Designing a nanobody against a colicin D immunity protein domain-containing protein

The target is a colicin D immunity protein domain-containing protein from Nocardiaceae.

Target sequence: MTKHQISVEAMLSQYRELIEAFVQEEISADDFETNFIRIFTNDKSQMPGSEFIILENLFFDVGDYVSDPVLRDSPEDLSGEQLRERAAVTYSKLFGLE

Starting nanobody, numbered sequentially along the chain: QVQLQESGGGLVQAGGSLRLSCAASGITISNIPMAWYRQTPGKQRERIAIIAKKGSTYYVDSVKGRFTISRDDAKNTMYLQMNSLIPEDTAVYYCNLKIYDDGQAYSFWGRGTQVTVSS

Predicted complex (target, then binder):
């Protein structure tokens, strides 16, 4: 592996277990939201590139998630189930399920 | 306080091009992640392009290769260059930015600009 690939793997390692747990229904959408925002916004190891922009895309999905169905009144609002679907796509793109 | 205003929409024939603008005020956008969303009537609003705070870009498959998101820091304006337009691109286009404060993300939206692609 190159130095760049090692640095990207170090960045991604912070997210792998969290995203996997959410995709596997081991944690709630609210727990995922809280932890992903905390990790992503405090991440000092972010590396510019295609892997980072995939994480940034998931961050936008988290920002569009609305926990309370009554408050889900904007056309971009995601349910917990929809957020999990987005996280599953992200997991596949970053970690390559086979 | 923070205001986003889209412009540049209109009617264009299939195969044509448009450039959308999102002028920002009340905030400097140079290091803020921003996105373009679009919505057709009766459907959920979808995000189609992102420009990250360091300038990396992301596109959904349906627009990749045809649309280009960019930012002009001097004009405090984000753009969406739309080429090879097809009728399925007909939608209201919205610009969005997200700000972080104490571990929370906050969204700000423009009012939207209509793009209509005729066959």
């Amino acid at each position: 592996m190159t130095k760049h690939q090692i640095s990207v793997e170090a960045m991604l390692s912070q997210y792998r277990e969290l995203i996997e747990a959410f995709v596997q229904e081991e944690i709630s959408a609210d727990d995922f939201e809280t932890n992903f925002i905390r990790i992503f916004t405090n991440d000092k190891s972010q590396m510019p590139g295609s892997e980072f922009i995939i994480l940034e895309n998931l961050f936008f999905d988290v920002g569009d998630y609305v926990s309370d169905p009554v408050l889900r009144d904007s056309p971009e609002d995601l349910s917990g189930e929809q957020l999990r679907e987005r996280a599953a796509v992200t997991y596949s793109k970053l970690f390559g399920l086979e | 306080q923070v205001q986003l205003q889209e412009s540049g929409g209109g009617l264009v024939q299939a195969g044509g091009s448009l450039r959308l603008s999102c002028a920002a005020s009340g905030i400097t956008i140079s290091n803020i992640p921003m996105a373009w969303y679009r919505q057709t009537p009766g459907k959920q609003r979808e995000r189609i392009a992102i420009i990250a705070k360091k300038g990396s870009t992301y596109y959904v498959d349906s627009v990749k290769g045809r649309f280009t998101i960019s930012r002009d820091d001097a004009k405090n304006t984000m753009y969406l260059q739309m080429n090879s337009l097809i009728p399925e691109d007909t939608a209201v286009y919205y610009c969005n930015l997200k700000i972080y404060d104490d571990g929370q993300a906050y969204s700000f939206w423009g009012r939207g600009t209509q793009v209509t692609v005729s066959s």

All structures here are computed, and every effect on binding is a prediction from the modelled interface, not a measurement.

The first candidate makes the replacement A105M in the nanobody's CDR3, and it is predicted to bind the target far more tightly than the starting design. The alanine only grazes target F59, whereas methionine lies against target I37, F59 and G63. A larger nonpolar side chain probably covers hydrophobic surface that alanine leaves open. Binder S56 also gains a hydrogen bond to the backbone of target G49. This candidate becomes the parent, the best design so far and the base for further replacements.

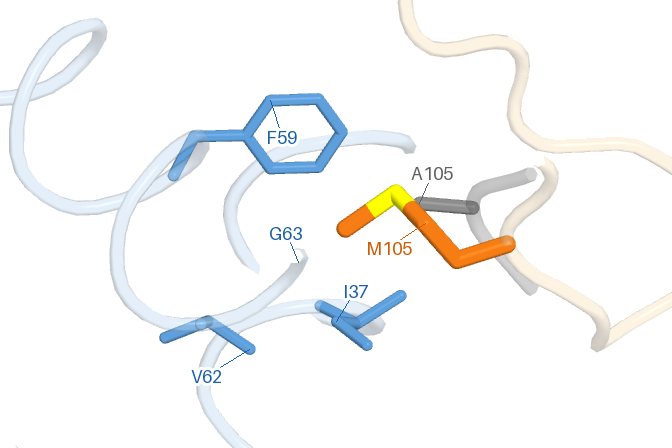
A105M beside target I37, F59, V62 and G63, with the old side chain in gray, the new one in orange and target residues in blue. Only one of the repeated predictions is pictured each time, with dashes for its possible hydrogen bonds; the text goes by what most predictions agree on, which may be fewer bonds.

Per the model, Y58T in CDR2 together with Y100H in CDR3 probably impairs recognition of the target. Binder Y58 rests on target I53 and N57 and hydrogen-bonds to target K93, while threonine keeps only I53. At position 100, histidine holds on to target T41 but loses I37. Binder P33 and K53 pick up contacts, but the bond from binder S56 to target G49 disappears. Either replacement could be responsible, and neither is kept.

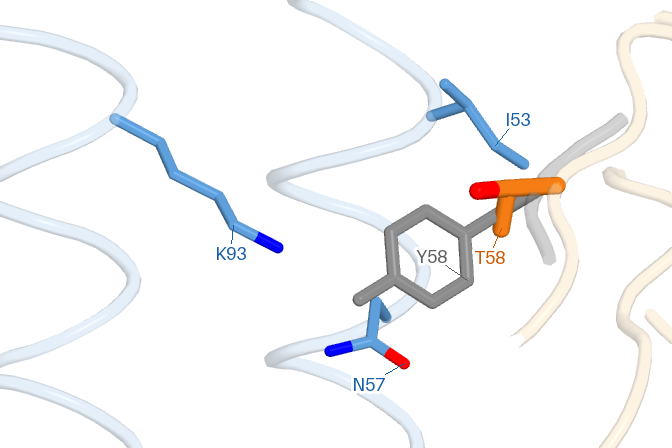
Y58T with target I53, N57 and K93.

The variant with S56D in CDR2 and Q104I in CDR3 shows improved predicted binding. Aspartate retains the serine's hydrogen bond to the backbone of target G49 and its contact with I53, and it also settles against P48 and G49 in that target loop. Position 104 has no lasting contact as either glutamine or isoleucine. The closer fit to the loop is the more visible explanation, although the two replacements are not tested apart. Both pass into the new parent.

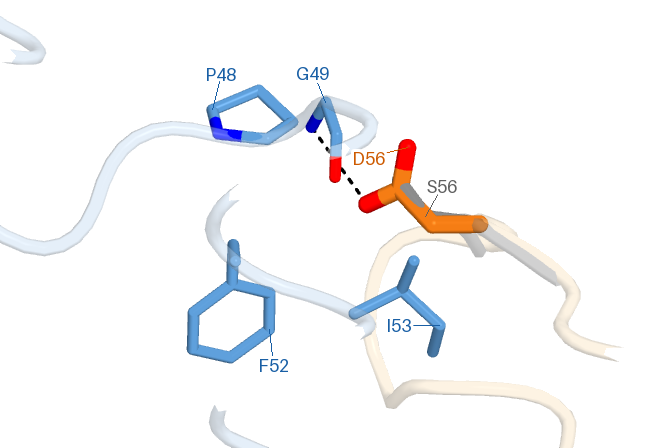
S56D with target P48, G49, F52 and I53.

The sequence containing T57W, in CDR2, is expected to bind about as tightly as the parent. Threonine and tryptophan alike only brush target I53, so the large ring seems to find no additional surface to cover. The parent keeps T57.

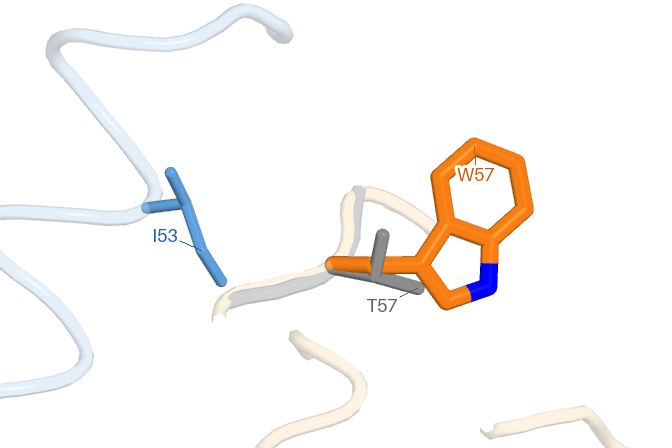
T57W next to target I53.

Combining A35F in CDR1 with K53R in CDR2 probably impairs recognition severely, according to the model. In the parent, binder A35 sits against target F60, and binder K53 lightly touches target Q46 and E56. The candidate cannot be placed on the target with confidence, so it has no new contacts to interpret. A rigid ring at 35 might crowd F60, but an effect of the arginine cannot be excluded. Both replacements are dropped.

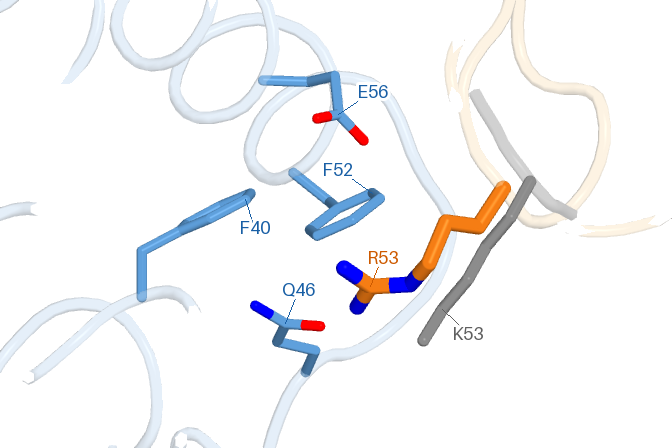
K53R, with the variant laid onto the parent's pose, near target F40, Q46, F52 and E56.

The D101S variant shows essentially unchanged predicted binding. This CDR3 position makes no stable contact with the target before or after the replacement, which may be why removing its negative charge matters so little. The parent stays as it is.

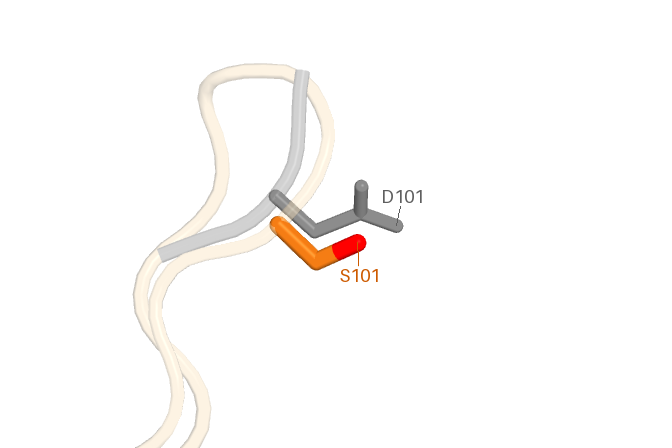
D101S, with no target residue close enough to be drawn.

The sequence containing P33V in CDR1 and D56K and T57S in CDR2 is predicted to bind far more loosely. In the parent, binder P33 lies against target E56 and F60, binder D56 fits against target P48, G49 and I53, and binder T57 hardly reaches I53. No reliable pose emerges for the candidate. Losing the rigid proline could reshape CDR1, and lysine reverses the charge at 56 and may forfeit the bond to the G49 backbone. The causes cannot be separated, and none of the three is carried forward.

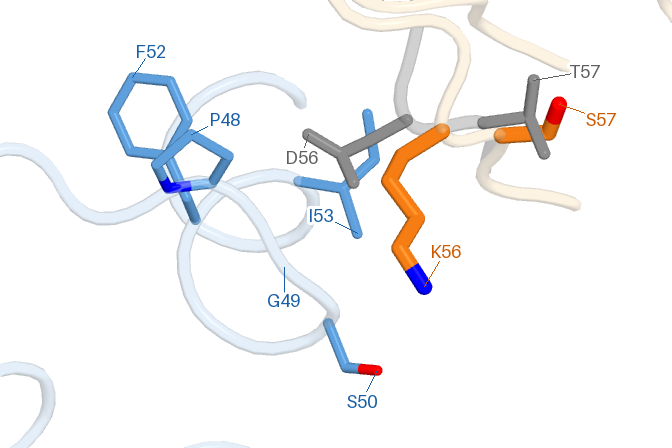
D56K and T57S with target P48, G49, S50, F52 and I53.

Per the model, the CDR2 combination of I50N, D56N and Y58T probably weakens recognition greatly. Binder I50 lies against target N57 and F60, while asparagine hydrogen-bonds to N57 and leaves the aromatic ring. Binder N56 only skims target G49, without the aspartate's backbone bond or its contacts with P48 and I53. Binder T58 again reaches only target I53. Losing both nonpolar cover for F60 and the hold on the loop plausibly outweighs the new hydrogen bond, though no single replacement can be blamed. The parent is retained.

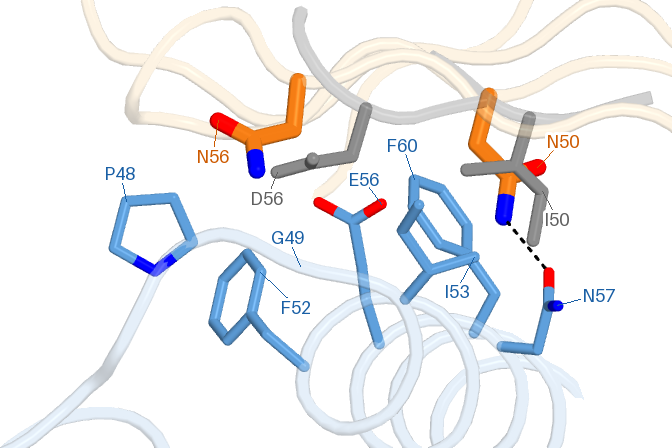
D56N and I50N with target P48, G49, F52, I53, E56, N57 and F60.

The K54F variant, altered in CDR2, shows improved binding in the prediction. Lysine touches only target P48, whereas phenylalanine nestles among target Q46, M47, P48 and F52. A flat hydrophobic ring is a natural partner for proline and for another aromatic ring, and it probably buries this patch better than a flexible, charged chain does. This candidate becomes the parent.

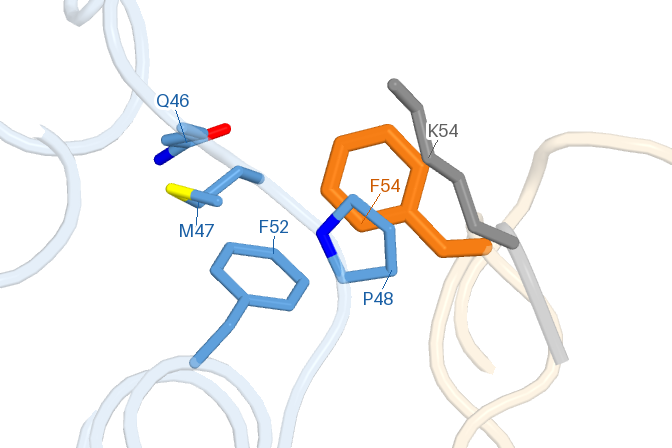
K54F with target Q46, M47, P48 and F52.

The sequence containing A35Y, in CDR1, is predicted to bind more loosely. Tyrosine touches target F60 just as alanine does, but the nanobody shifts on the target. Binder Y37 loses its hydrogen bond and other contact with target D64, and binder P33 leaves target E56. New contacts from binder Q44, A52 and K53 apparently do not compensate. The stiff ring seems to fit only by displacing the binder, so the parent keeps A35.

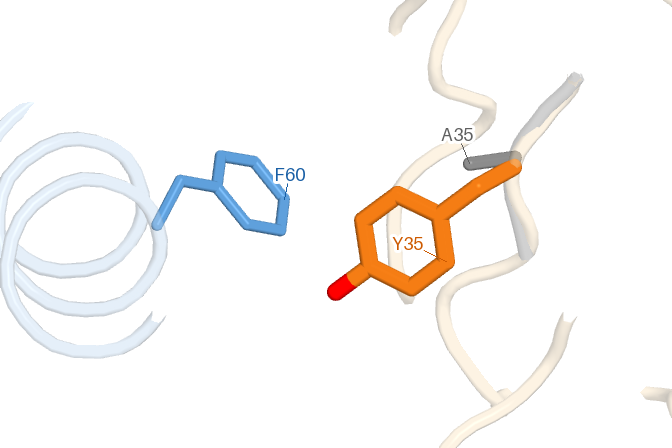
A35Y and target F60, with the old binder laid onto the new pose.

Per the model, A52S and Y58D in CDR2, along with Y100T in CDR3, probably enhance recognition. Binder S52 touches target F52 and E56, as the alanine does. Binder D58 gives up the tyrosine's contacts with target I53 and K93 and hydrogen-bonds to target N57. Binder T100 keeps target T41 and trades I37 for F59. Elsewhere, binder P33 gains target F59 and binder I50 gains target E56. Smaller residues at 58 and 100 may let the surfaces sit closer, but the earlier Y58T and Y100H pair suggests that shrinking them is not enough. The credit belongs to the set, and all three enter the parent.

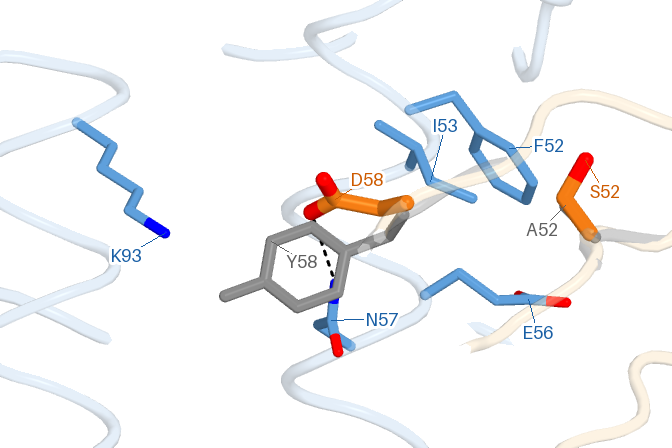
A52S and Y58D with target F52, I53, E56, N57 and K93.

The G103D variant shows about the same predicted binding as the parent. This CDR3 glycine is only just in reach of target I37, while aspartate lies against target R38 and hydrogen-bonds to T41 and N42. Binder P33 loses target F59. The added bonds bring no evident benefit, perhaps because they only replace bonds to water. The replacement is not adopted.

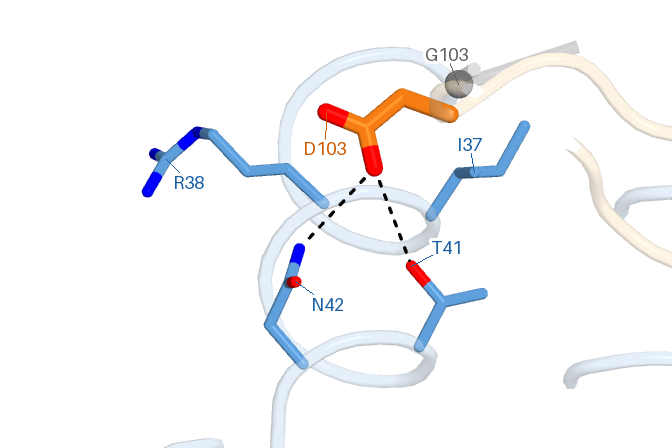
G103D with target I37, R38, T41 and N42.

The sequence containing F54H in CDR2 and N96L in CDR3 is expected to bind more loosely. Histidine keeps target P48 and F52 but loses Q46 and M47. Leucine makes firmer contact with target F60 than the asparagine does, yet binder P33 and T100 both leave target F59, and binder S52 leaves target E56. A smaller, more polar ring at 54 is a plausible cause, given the gain from K54F, but L96 may also disturb the fit. Neither is kept.

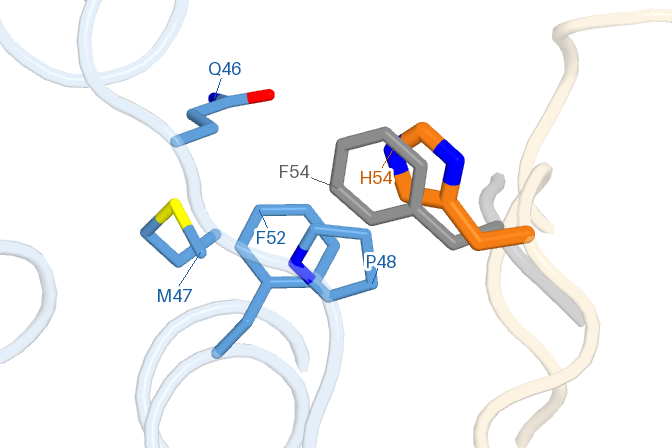
F54H with target Q46, M47, P48 and F52.

According to the model, A35R in CDR1 probably leaves recognition intact. Arginine preserves the alanine's contact with target F60 and adds a salt bridge to target E56 and a hydrogen bond to N57. Meanwhile binder Y37 loses target D64 and binder P33 loses target F59, so gains and losses may cancel. Size alone does not appear to rule a residue out here, and a flexible chain may adapt where a ring cannot. The parent keeps A35.

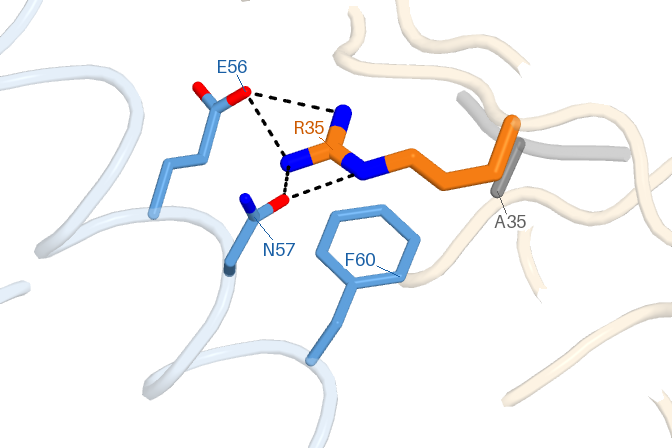
A35R with target E56, N57 and F60.

The M105V variant shows roughly unchanged predicted binding. Valine still meets target I37, F59 and G63 from CDR3, but it misses V62, which methionine reaches in this parent. Binder P33 and T100 also lose target F59. The site seems to need a nonpolar side chain larger than alanine, without requiring methionine's full length. M105 stays.

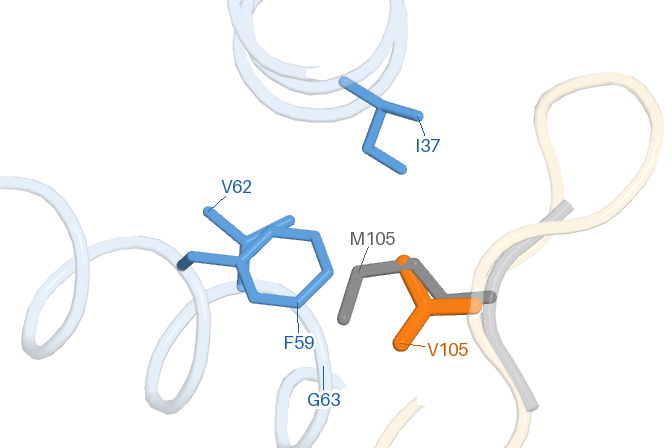
M105V with target I37, F59, V62 and G63.

The sequence containing S52D, in CDR2, is predicted to bind with much the same tightness. Aspartate keeps the serine's contacts with target F52 and E56 and adds target I53, and binder K53 gains target Q46. Binder D56 loses some contact with target P48 and G49, and binder P33 loses target F59. A negative charge beside target E56 might be expected to cost something, and the contacts do not explain why it is tolerated. The parent keeps S52.

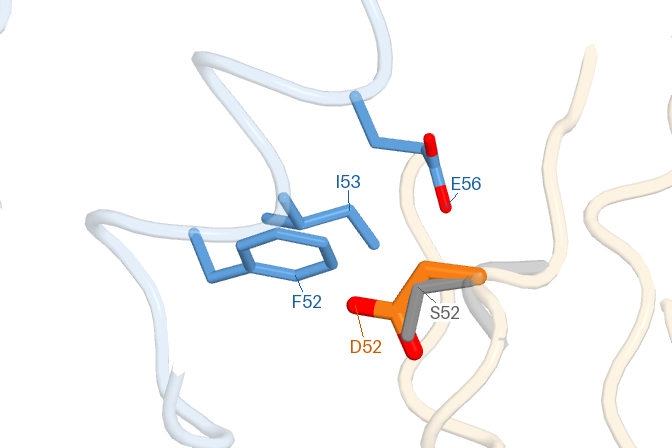
S52D with target F52, I53 and E56.

The best design overall carries A52S, K54F, S56D, Y58D, Y100T, Q104I and A105M. It has a confidently modelled interface and is predicted to bind far better than the starting nanobody.

Final sequence: QVQLQESGGGLVQAGGSLRLSCAASGITISNIPMAWYRQTPGKQRERIAIISKFGDTDYVDSVKGRFTISRDDAKNTMYLQMNSLIPEDTAVYYCNLKITDDGIMYSFWGRGTQVTVSS

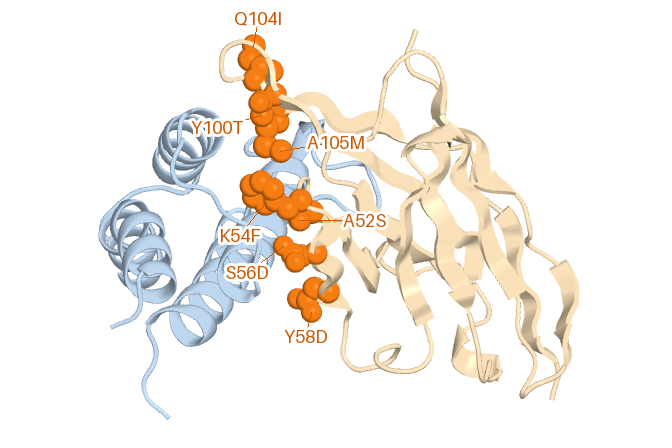
The whole final complex, with the target in pale blue, the binder in pale orange and the side chains that differ from the start as orange spheres.

The predictions most clearly favor covering two hydrophobic patches on this target. Binder position 105 needs a nonpolar side chain, methionine or valine, against target I37, F59 and G63, and position 54 does best with phenylalanine against the Q46 to P48 loop and target F52. Binder P33, A35 and I50 surround target F60. Aspartate at 56, bonded to the target G49 backbone, is favored, as is the set of S52, D58 and T100, though these gains come only from combined replacements.

The modelled interface also rests on binder residues that are never varied. R47 forms salt bridges with target D61 and D64, K98 pairs with D64, and Y37 hydrogen-bonds to it. R45 pairs with target E76, with Q39 and W109 against the same target loop. Positive side chains appear well suited to this acidic region.

The predictions argue against aromatic rings at binder position 35 and, less certainly because other replacements accompany them, against changing P33 or K53, making position 50 polar, or using histidine at 54, lysine or asparagine at 56, or threonine at 58. Extra bulk at 57, removal of the charge at 101, and added polar contacts from 35 or 103 bring no predicted gain.